# Fitting an antibody to the acidic strands of an I42 protease inhibitor

How do you grip a surface where carboxylates sit among exposed hydrophobic side chains? Covering the greasy parts tends to take water away from the acids, which then need other partners. That was the problem for an antibody Fv against a protease inhibitor I42 family protein from Candidatus Methanarcanum hacksteinii.

Target: MEDRVKLAVGETKEIILDSNPTTGYSWSIIRSDGLEVIEEFISDDTNGPVCGAGGKQHYRLSAKCPGGYEFMATYHKSWENDAIETFSLKIDVE

Starting Fv: VH: EVQLVESGGALVQPGRSLRLSCAASGFPFGAYRMHWVRQAPGKGLEWVSGISHNGGYIGYADSVKGRFTISRDNAKNSLYLQVNSLRAEDTALYYCVKGSEGRWALVEEALSFTYWGQGTLVTVSS VL: DIVMTQFPLSLPVTPGEPASISCRSSQSLQSLFGSNYLDWYLQKPGQSPQLLIYLASNRYSGVPDRFSGSGSGTDFTLKISRVEAEDVGVYYCMQSLRRETFGQGTRLEIK

Structure prediction before any mutation:
């Protein structure tokens, strides 16, 4: 499994993670220092986030400066810190 | 080389059940989203169900919700679809479909269906 | 669910001529980030579908450059610059922004 990507300054990369927030679980960013991050949750159902709707958590990452960065997110209940899944990515910007 | 081989399709009466299987090889199966897509004879494609790499997310089309159950066994590189309470409108060729990498969501194909099996035929007739 | 509408449903073409297939969605397929989650698939006679175009305009590996995709939001087009005999089959658009849905298909035939 690849845990590293290279980007040019200002180049964007999109991450898509499966999510079901109706079970109380959601993705939370725990590390993104130096990265610009935009996030959007897109529900499977067209009528928006009503009970029972799963979907996908989208993150768009970029950096304004060359350097090494890390993005990390955990999948957990909002009232707990114990993650059941972790996503981690190292980003080399040049 | 990616290979997806479906099995378990049969001719059955309405109300009966079948278990469809898909044997996967040639890629790290446990890292990928997987789907079932069906095609009624002479008709178009209909997405049926999808499952995340670890089974933590599952989706169904409204037409099959409550009757069909998708599952996977990553140790056996296998995808399954339990199809219960079959109706005439469930008659179709059922494709096992490889989706995008769910554990590592940086693939250029994003959420695309990159590889399709040959399908297994389910016929529901009284 | 997002409804995907294709036109035409049948497209007879002469070899060497261009072809164009349209796909319209009932809702925008564009994310906040500007990506359009629209794929094109080809099902040749007697075969399983194969991916041609992803994210509206990107050719999948191994797809000839005579195939191109364009569009955004709700309106998308697949173009074949010079139709060849091997291009015969049914073309489907699919959206993956939300719960996956397909267009009804466009049958391309050589006349």
């Amino acid at each position: 499994m690849e845990d590293r990507v290279k980007l040019a300054v200002g180049e964007t990369k999109e991450i898509i993670l499966d999510s079901n927030p109706t079970t109380g679980y959601s993705w939370s960013i725990i590390r993104s220092d130096g990265l610009e991050v935009i996030e959007e949750f897109i529900s499977d159902d067209t009528n928006g986030p009503v009970c029972g709707a799963g979907g996908k958590q989208h993150y768009r990452l970029s950096a304004k400066c060359p350097g090494g960065y890390e993005f990390m997110a955990t999948y957990h209940k909002s009232w707990e810190n114990d993650a059941i899944e972790t996503f981690s990515l190292k980003i080399d910007v040049e | 080389e990616v290979q997806l081989v479906e099995s378990g399709g049969a001719l059955v009466q309405p109300g009966r059940s079948l278990r469809l299987s898909c044997a996967a090889s040639g890629f790290p199966f446990g890292a990928y989203r997987m789907h079932w897509v069906r095609q009624a004879p002479g008709k178009g494609l209909e997405w049926v169900s999808g499952i995340s790499h670890n089974g933590g997310y599952i989706g169904y089309a409204d037409s099959v919700k409550g009757r069909f159950t998708i599952s996977r066994d990553n140790a056996k590189n296998s995808l399954y679809l339990q199809v219960n309470s079959l109706r005439a409108e469930d008659t179709a060729l059922y494709y096992c479909v490889k989706g995008s990498e769910g554990r590592w969501a940086l693939v250029e194909e994003a959420l695309s269906f990159t590889y399709w099996g040959q399908g297994t035929l389910v016929t529901v007739s009284s | 669910d997002i409804v995907m509408t294709q036109f035409p449903l049948s497209l007879p073409v002469t070899p060497g001529e261009p072809a164009s297939i349209s796909c319209r969605s009932s809702q925008s397929l564009q994310s906040l980030f500007g990506s359009n989650y629209l794929d094109w698939y080809l099902q040749k006679p007697g075969q399983s579908p194969q991916l041609l175009i992803y994210l509206a305009s990107n050719r999948y590996s191994g797809v000839p450059d005579r195939f191109s995709g364009s569009g955004s939001g709700t309106d998308f087009t697949l173009k074949i610059s010079r139709v060849e005999a091997e291009d015969v089959g049914v073309y489907y658009c699919m959206q993956s922004l939300r719960r996956e849905t397909f267009g009804q298909g466009t049958r391309l035939e050589i006349k």

Nothing was measured at the bench; structures and binding outcomes were all computed. Numbering is sequential along each chain, and binder residues are marked heavy or light.

## Heavy L106→V/A110→L, light S35→Y

Heavy L106 made a backbone hydrogen bond to target K13, heavy A110 had no stable partner, and light S35 grazed target E14. Predicted binding by this candidate trailed that of the starting design, which remained the running best. It could not be placed reliably, so no contacts explained the loss.

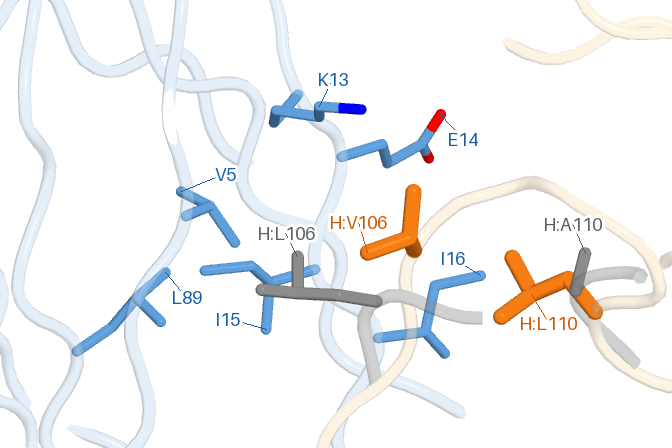
Heavy L106→V/A110→L near target K13 to I16, with old side chains gray, new ones orange and target residues blue. Dashes in these pictures mark polar contacts in a single prediction; only those that persist from model to model count as bonds in the text.

## Heavy Y57→F, light S31→N/L32→M

Heavy Y57 lay against target D18, D44 and G54, hydrogen-bonding to D44. Light S31 brushed target E40 and I42, and light L32 held target E40. With these mutations, modelled association was favored, giving a new running best.

Heavy F57 settled against target D18, S19 and Y75, light M32 added target I38, and light N31 hydrogen-bonded to target E14 and H58. The amide plausibly reached partners that serine served poorly, though no mutation was isolated.

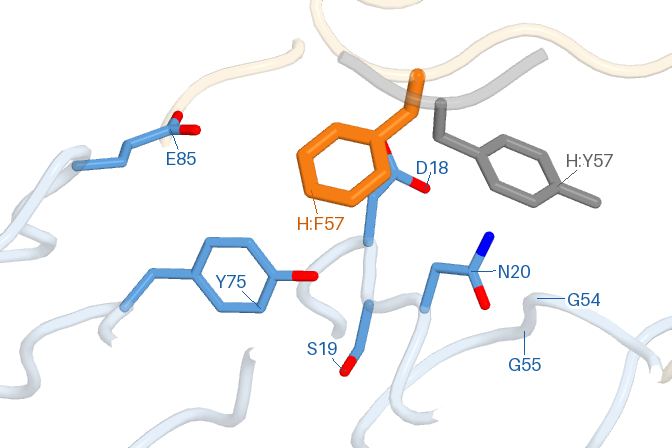
Heavy Y57→F beside target D18, S19 and Y75.

## Heavy N54→R/F57→H/E108→Q

Heavy N54 skimmed target E85, heavy F57 covered target D18, S19 and Y75, and heavy E108 formed a salt bridge with target K13. Predicted affinity came back flat, and the running best stayed. Heavy H57 kept the ring contacts and heavy R54 hardly engaged, while heavy Q108 lost the bridge, which may have mattered little.

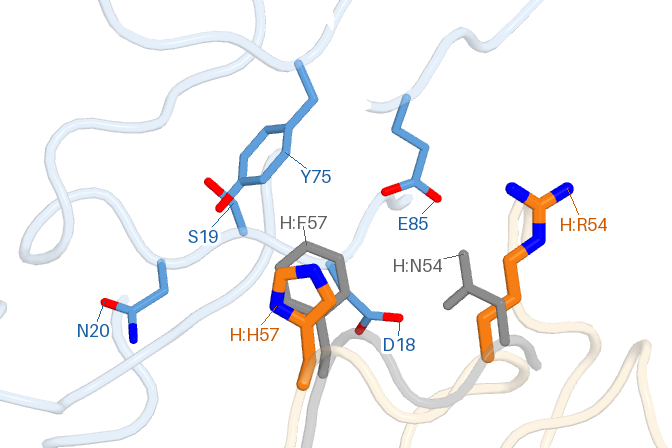
Heavy N54→R/F57→H with target D18, Y75 and E85.

## Heavy E109→N

Heavy E109, in CDR-H3, had no lasting target contact. Computed binding by the variant surpassed that of the running best, and the mutation was kept.

The asparagine found no partner either, but the loop's contacts shifted. Heavy L106 gained target D3, K13 and L89, while heavy A105 and V107 lost backbone bonds to target I16 and E14. Removing negative charge near an acidic target may have helped.

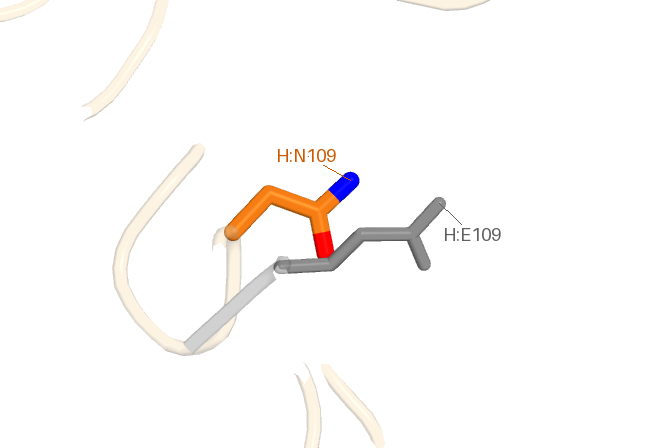
Heavy E109→N, with no target residue near enough to draw.

## Heavy E101→D/W104→V/A105→L

Heavy E101 was unengaged, heavy W104 rested on target T86 and F87, and heavy A105 on target I16. Predicted association was on par with the running best, which stood. None of the new residues held a contact, suggesting that the lost packing had contributed little.

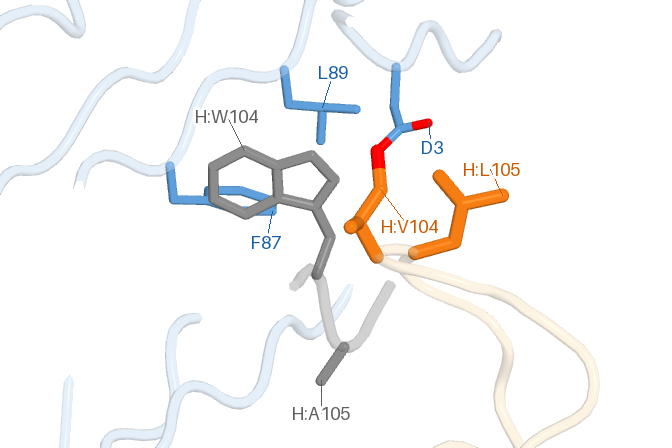
Heavy W104→V/A105→L near target D3, F87 and L89, with the old binder laid onto the new pose.

## Heavy W104→F, light F33→I/S35→G

Heavy W104 touched target T86 and F87. In CDR-L1, light F33 spanned target E14, I38, E39 and H58 to R60, while light S35 hydrogen-bonded to target E14. Expected affinity went down, and the candidate was dropped.

Heavy F104 met target D3, light I33 retained only target I38 and R60, and light G35 lost the hydrogen bond. A branched side chain probably covered this broad patch less well than a ring.

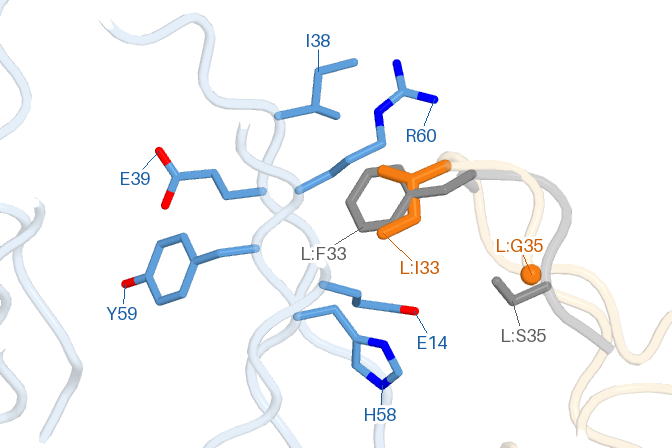
Light F33→I/S35→G among target E14, I38, H58 and R60.

## Heavy G102→V, light R98→G/R99→Y

Heavy G102 had no regular partner. In CDR-L3, light R98 lay along target I42, D44 and T46 and bonded to the S43 and D45 backbone. Light R99 paired backbones with target D44 and salt-bridged D45. Predicted binding fell far behind the running best.

Light G98 scarcely reached the target, light Y99 kept the backbone bond without the bridge, and heavy V102 stayed unengaged. Stripping both arginines from beside an acidic loop was the likeliest cost.

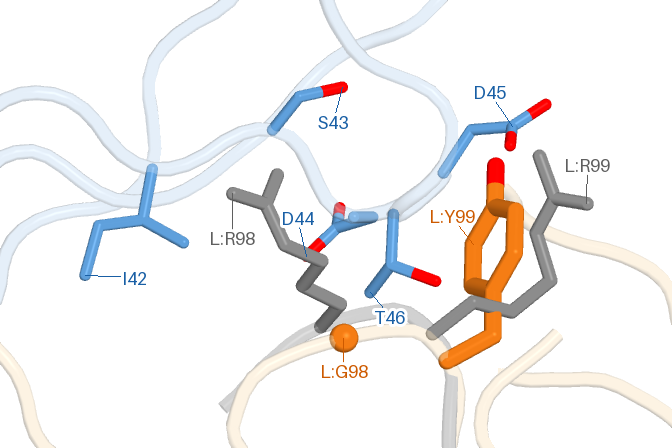
Light R98→G/R99→Y along target I42 to T46.

## Light N31→K

Light N31 hydrogen-bonded to target E14 and H58. For the lysine variant, modelled association was strongly disfavored relative to the running best.

Light K31 lay against target E40 and I42 instead, and light M32 lost its backbone bond to target E40. Here, hydrogen-bond geometry apparently mattered more than complementary charge.

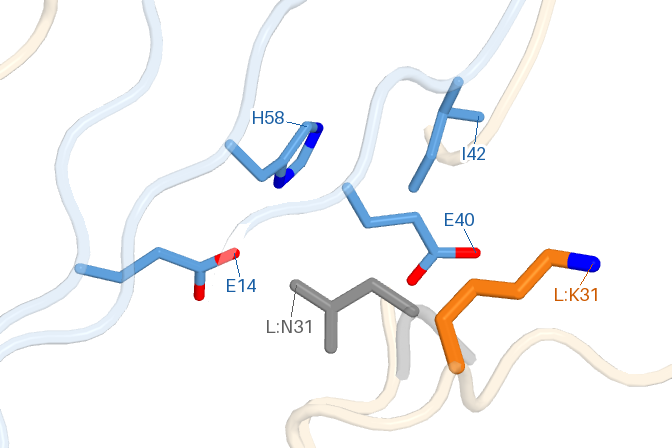
Light N31→K with target E14, E40, I42 and H58.

## Heavy F57→Y/L111→G, light N31→S

Heavy F57 contacted target D18 to N20 and Y75, heavy L111 leaned on target I16 and K56, and light N31 linked target E14 and H58. Computed affinity dropped sharply, leaving the running best in place.

Heavy Y57 regained its bond to target D44, but heavy G111 lost contact and light S31 only grazed the surface. Lost packing and lost amide bonds could both have contributed.

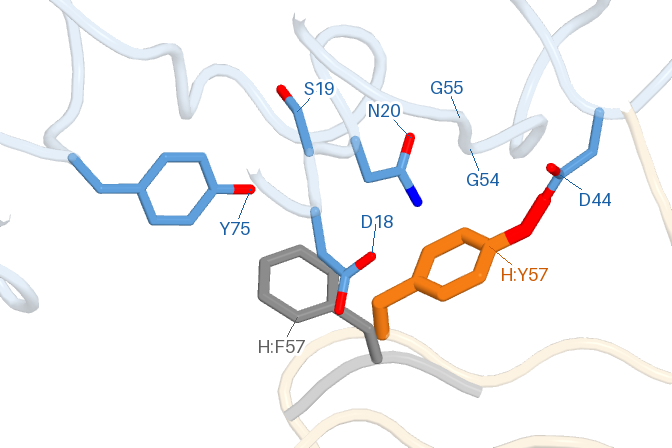
Heavy F57→Y near target D18, D44, G54 and Y75.

## Heavy W104→F/L111→P, light N31→D

Heavy W104 sat on target T86 and F87, heavy L111 on target I16 and K56, and light N31 bonded to target E14 and H58. Predicted binding trailed the running best by a wide margin.

Heavy F104 brushed target D3, heavy P111 disengaged, and light D31 put its carboxylate near target E14. Repulsion was a plausible cause, although proline may also have distorted CDR-H3.

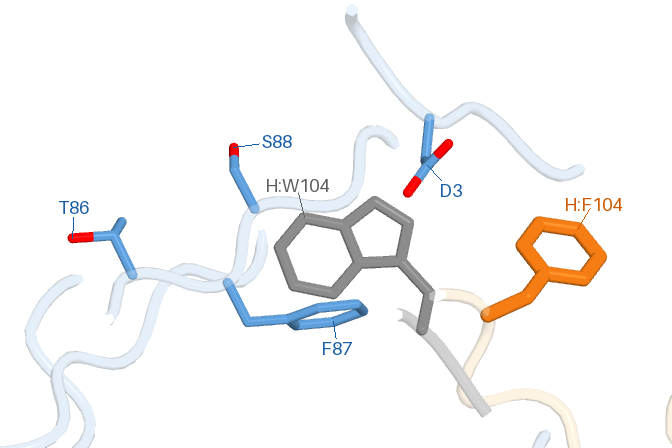
Heavy W104→F beside target D3, T86 and F87.

## Heavy L106→Q/L111→I, light Y37→S

Heavy L106 touched target D3, K13, F87 and L89, and heavy L111 target I16 and K56. Light Y37 covered target I16 and H58 and hydrogen-bonded to E14. Computed association was heavily disfavored against the running best. No trustworthy pose emerged, so lost hydrophobic coverage was only a guess.

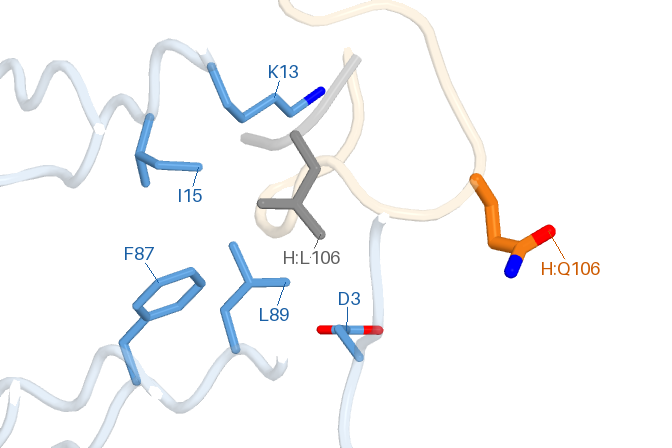
Heavy L106→Q near target D3, F87 and L89, with the variant laid onto the earlier design's pose.

## Heavy A105→K/A110→L, light Y37→F

Heavy A105 touched target I16, heavy A110 was unengaged, and light Y37 met target E14, I16 and H58. Predicted affinity went up, and this candidate became the running best.

Heavy K105 salt-bridged target D18 and paired backbones with I16, as heavy V107 again did with target E14. Heavy L106 left target D3, K13 and L89, and heavy L110 skimmed target I16. Light F37 kept the ring contacts without the hydrogen bond. Strand pairing backed by a salt bridge could explain the gain, but the credit belonged to the set.

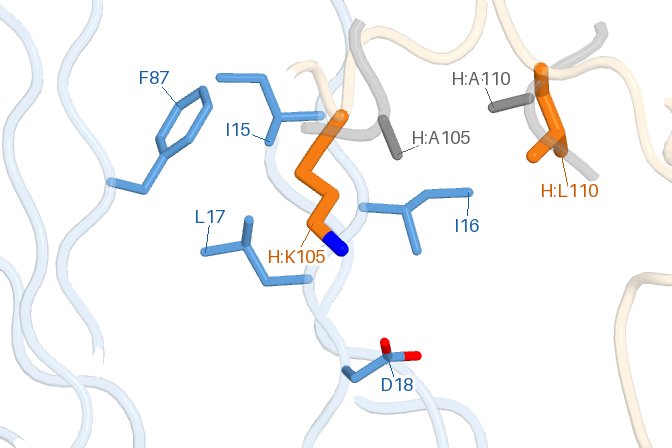
Heavy A105→K/A110→L beside target I15 to D18.

## Heavy S52→G, light N31→S/F37→Y

Heavy S52 grazed target D18, light N31 bonded to target E14 and H58, and light F37 covered target I16 and H58. Modelled binding lagged far behind the running best.

Heavy G52 lost contact, light S31 bonded only to target E14, and light Y37 bonded to target E14 and H58. Light M32 left target I38. With both polar partners still engaged, the contacts did not readily explain so large a loss.

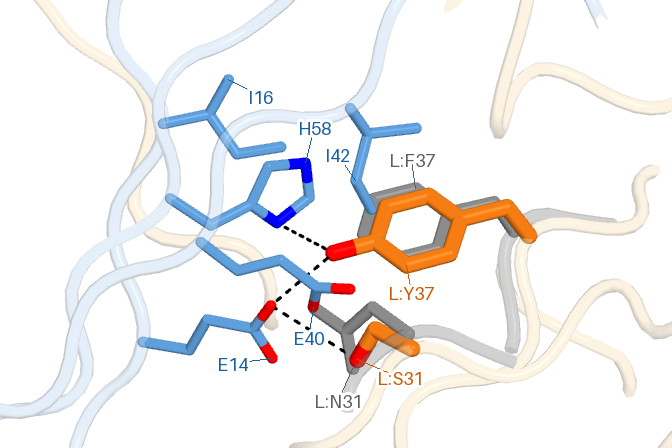
Light N31→S/F37→Y around target E14, I16 and H58.

## Light F33→L

Light F33 spread across target E14, I38, E39 and H58 to R60. With leucine, predicted association was disfavored relative to the running best. Light L33 kept most of the patch but missed target E39, and light M32 lost target I38, again suggesting that the broad ring fitted better.

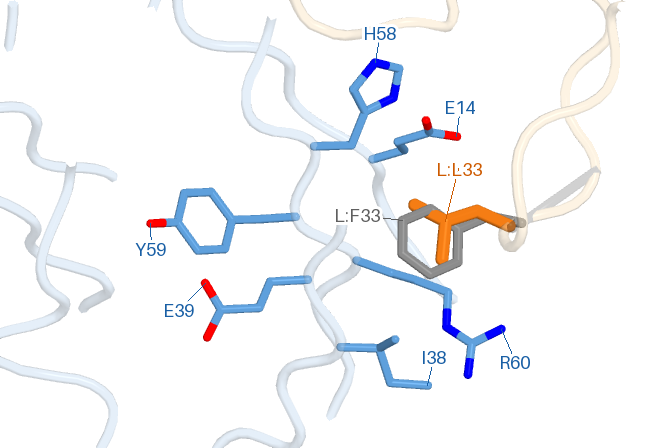
Light F33→L against target I38, E39, H58 and R60.

## Heavy W104→H

Heavy W104 now rested on target D3. Expected affinity was about level, so the running best stayed. Heavy H104 touched target M1 and E2 and bonded to the E2 backbone, consistent with a tolerant position that swapped partners easily.

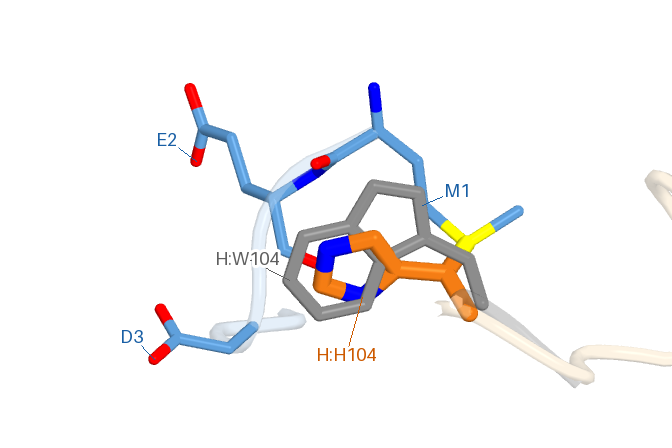
Heavy W104→H near target M1, E2 and D3.

## What the predictions favored

The overall best carried heavy Y57→F/A105→K/E109→N/A110→L and light S31→N/L32→M/Y37→F. Its predicted binding was far better than the start's, with moderate confidence in the modelled interface.

Final Fv: VH: EVQLVESGGALVQPGRSLRLSCAASGFPFGAYRMHWVRQAPGKGLEWVSGISHNGGFIGYADSVKGRFTISRDNAKNSLYLQVNSLRAEDTALYYCVKGSEGRWKLVENLLSFTYWGQGTLVTVSS VL: DIVMTQFPLSLPVTPGEPASISCRSSQSLQNMFGSNFLDWYLQKPGQSPQLLIYLASNRYSGVPDRFSGSGSGTDFTLKISRVEAEDVGVYYCMQSLRRETFGQGTRLEIK

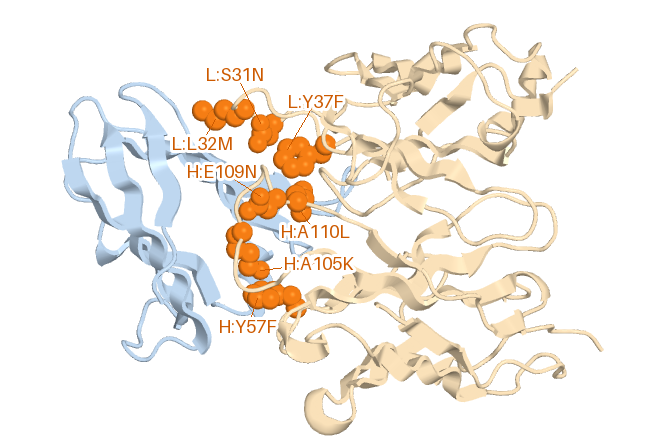
The final complex, with the target pale blue, the binder pale orange and side chains changed from the start as orange spheres.

Single mutations gave the firmest lessons. The predictions favored a neutral amide at light 31 for target E14 and H58, an aromatic ring at light 33, and asparagine over glutamate at heavy 109. Heavy 104 was more forgiving.

On grouped evidence, they favored arginines at light 98 and 99 along the acidic loop, phenylalanines at heavy 57 and light 37, and lysine at heavy 105 facing target D18, with CDR-H3 paired to the target's backbone.

They argued against charge of either sign at light 31, smaller aliphatic side chains at light 33 and, less certainly, replacing heavy L106 or L111. Even on this acidic surface, added positive charge appeared useful only where it reached a carboxylate without displacing good hydrogen bonds.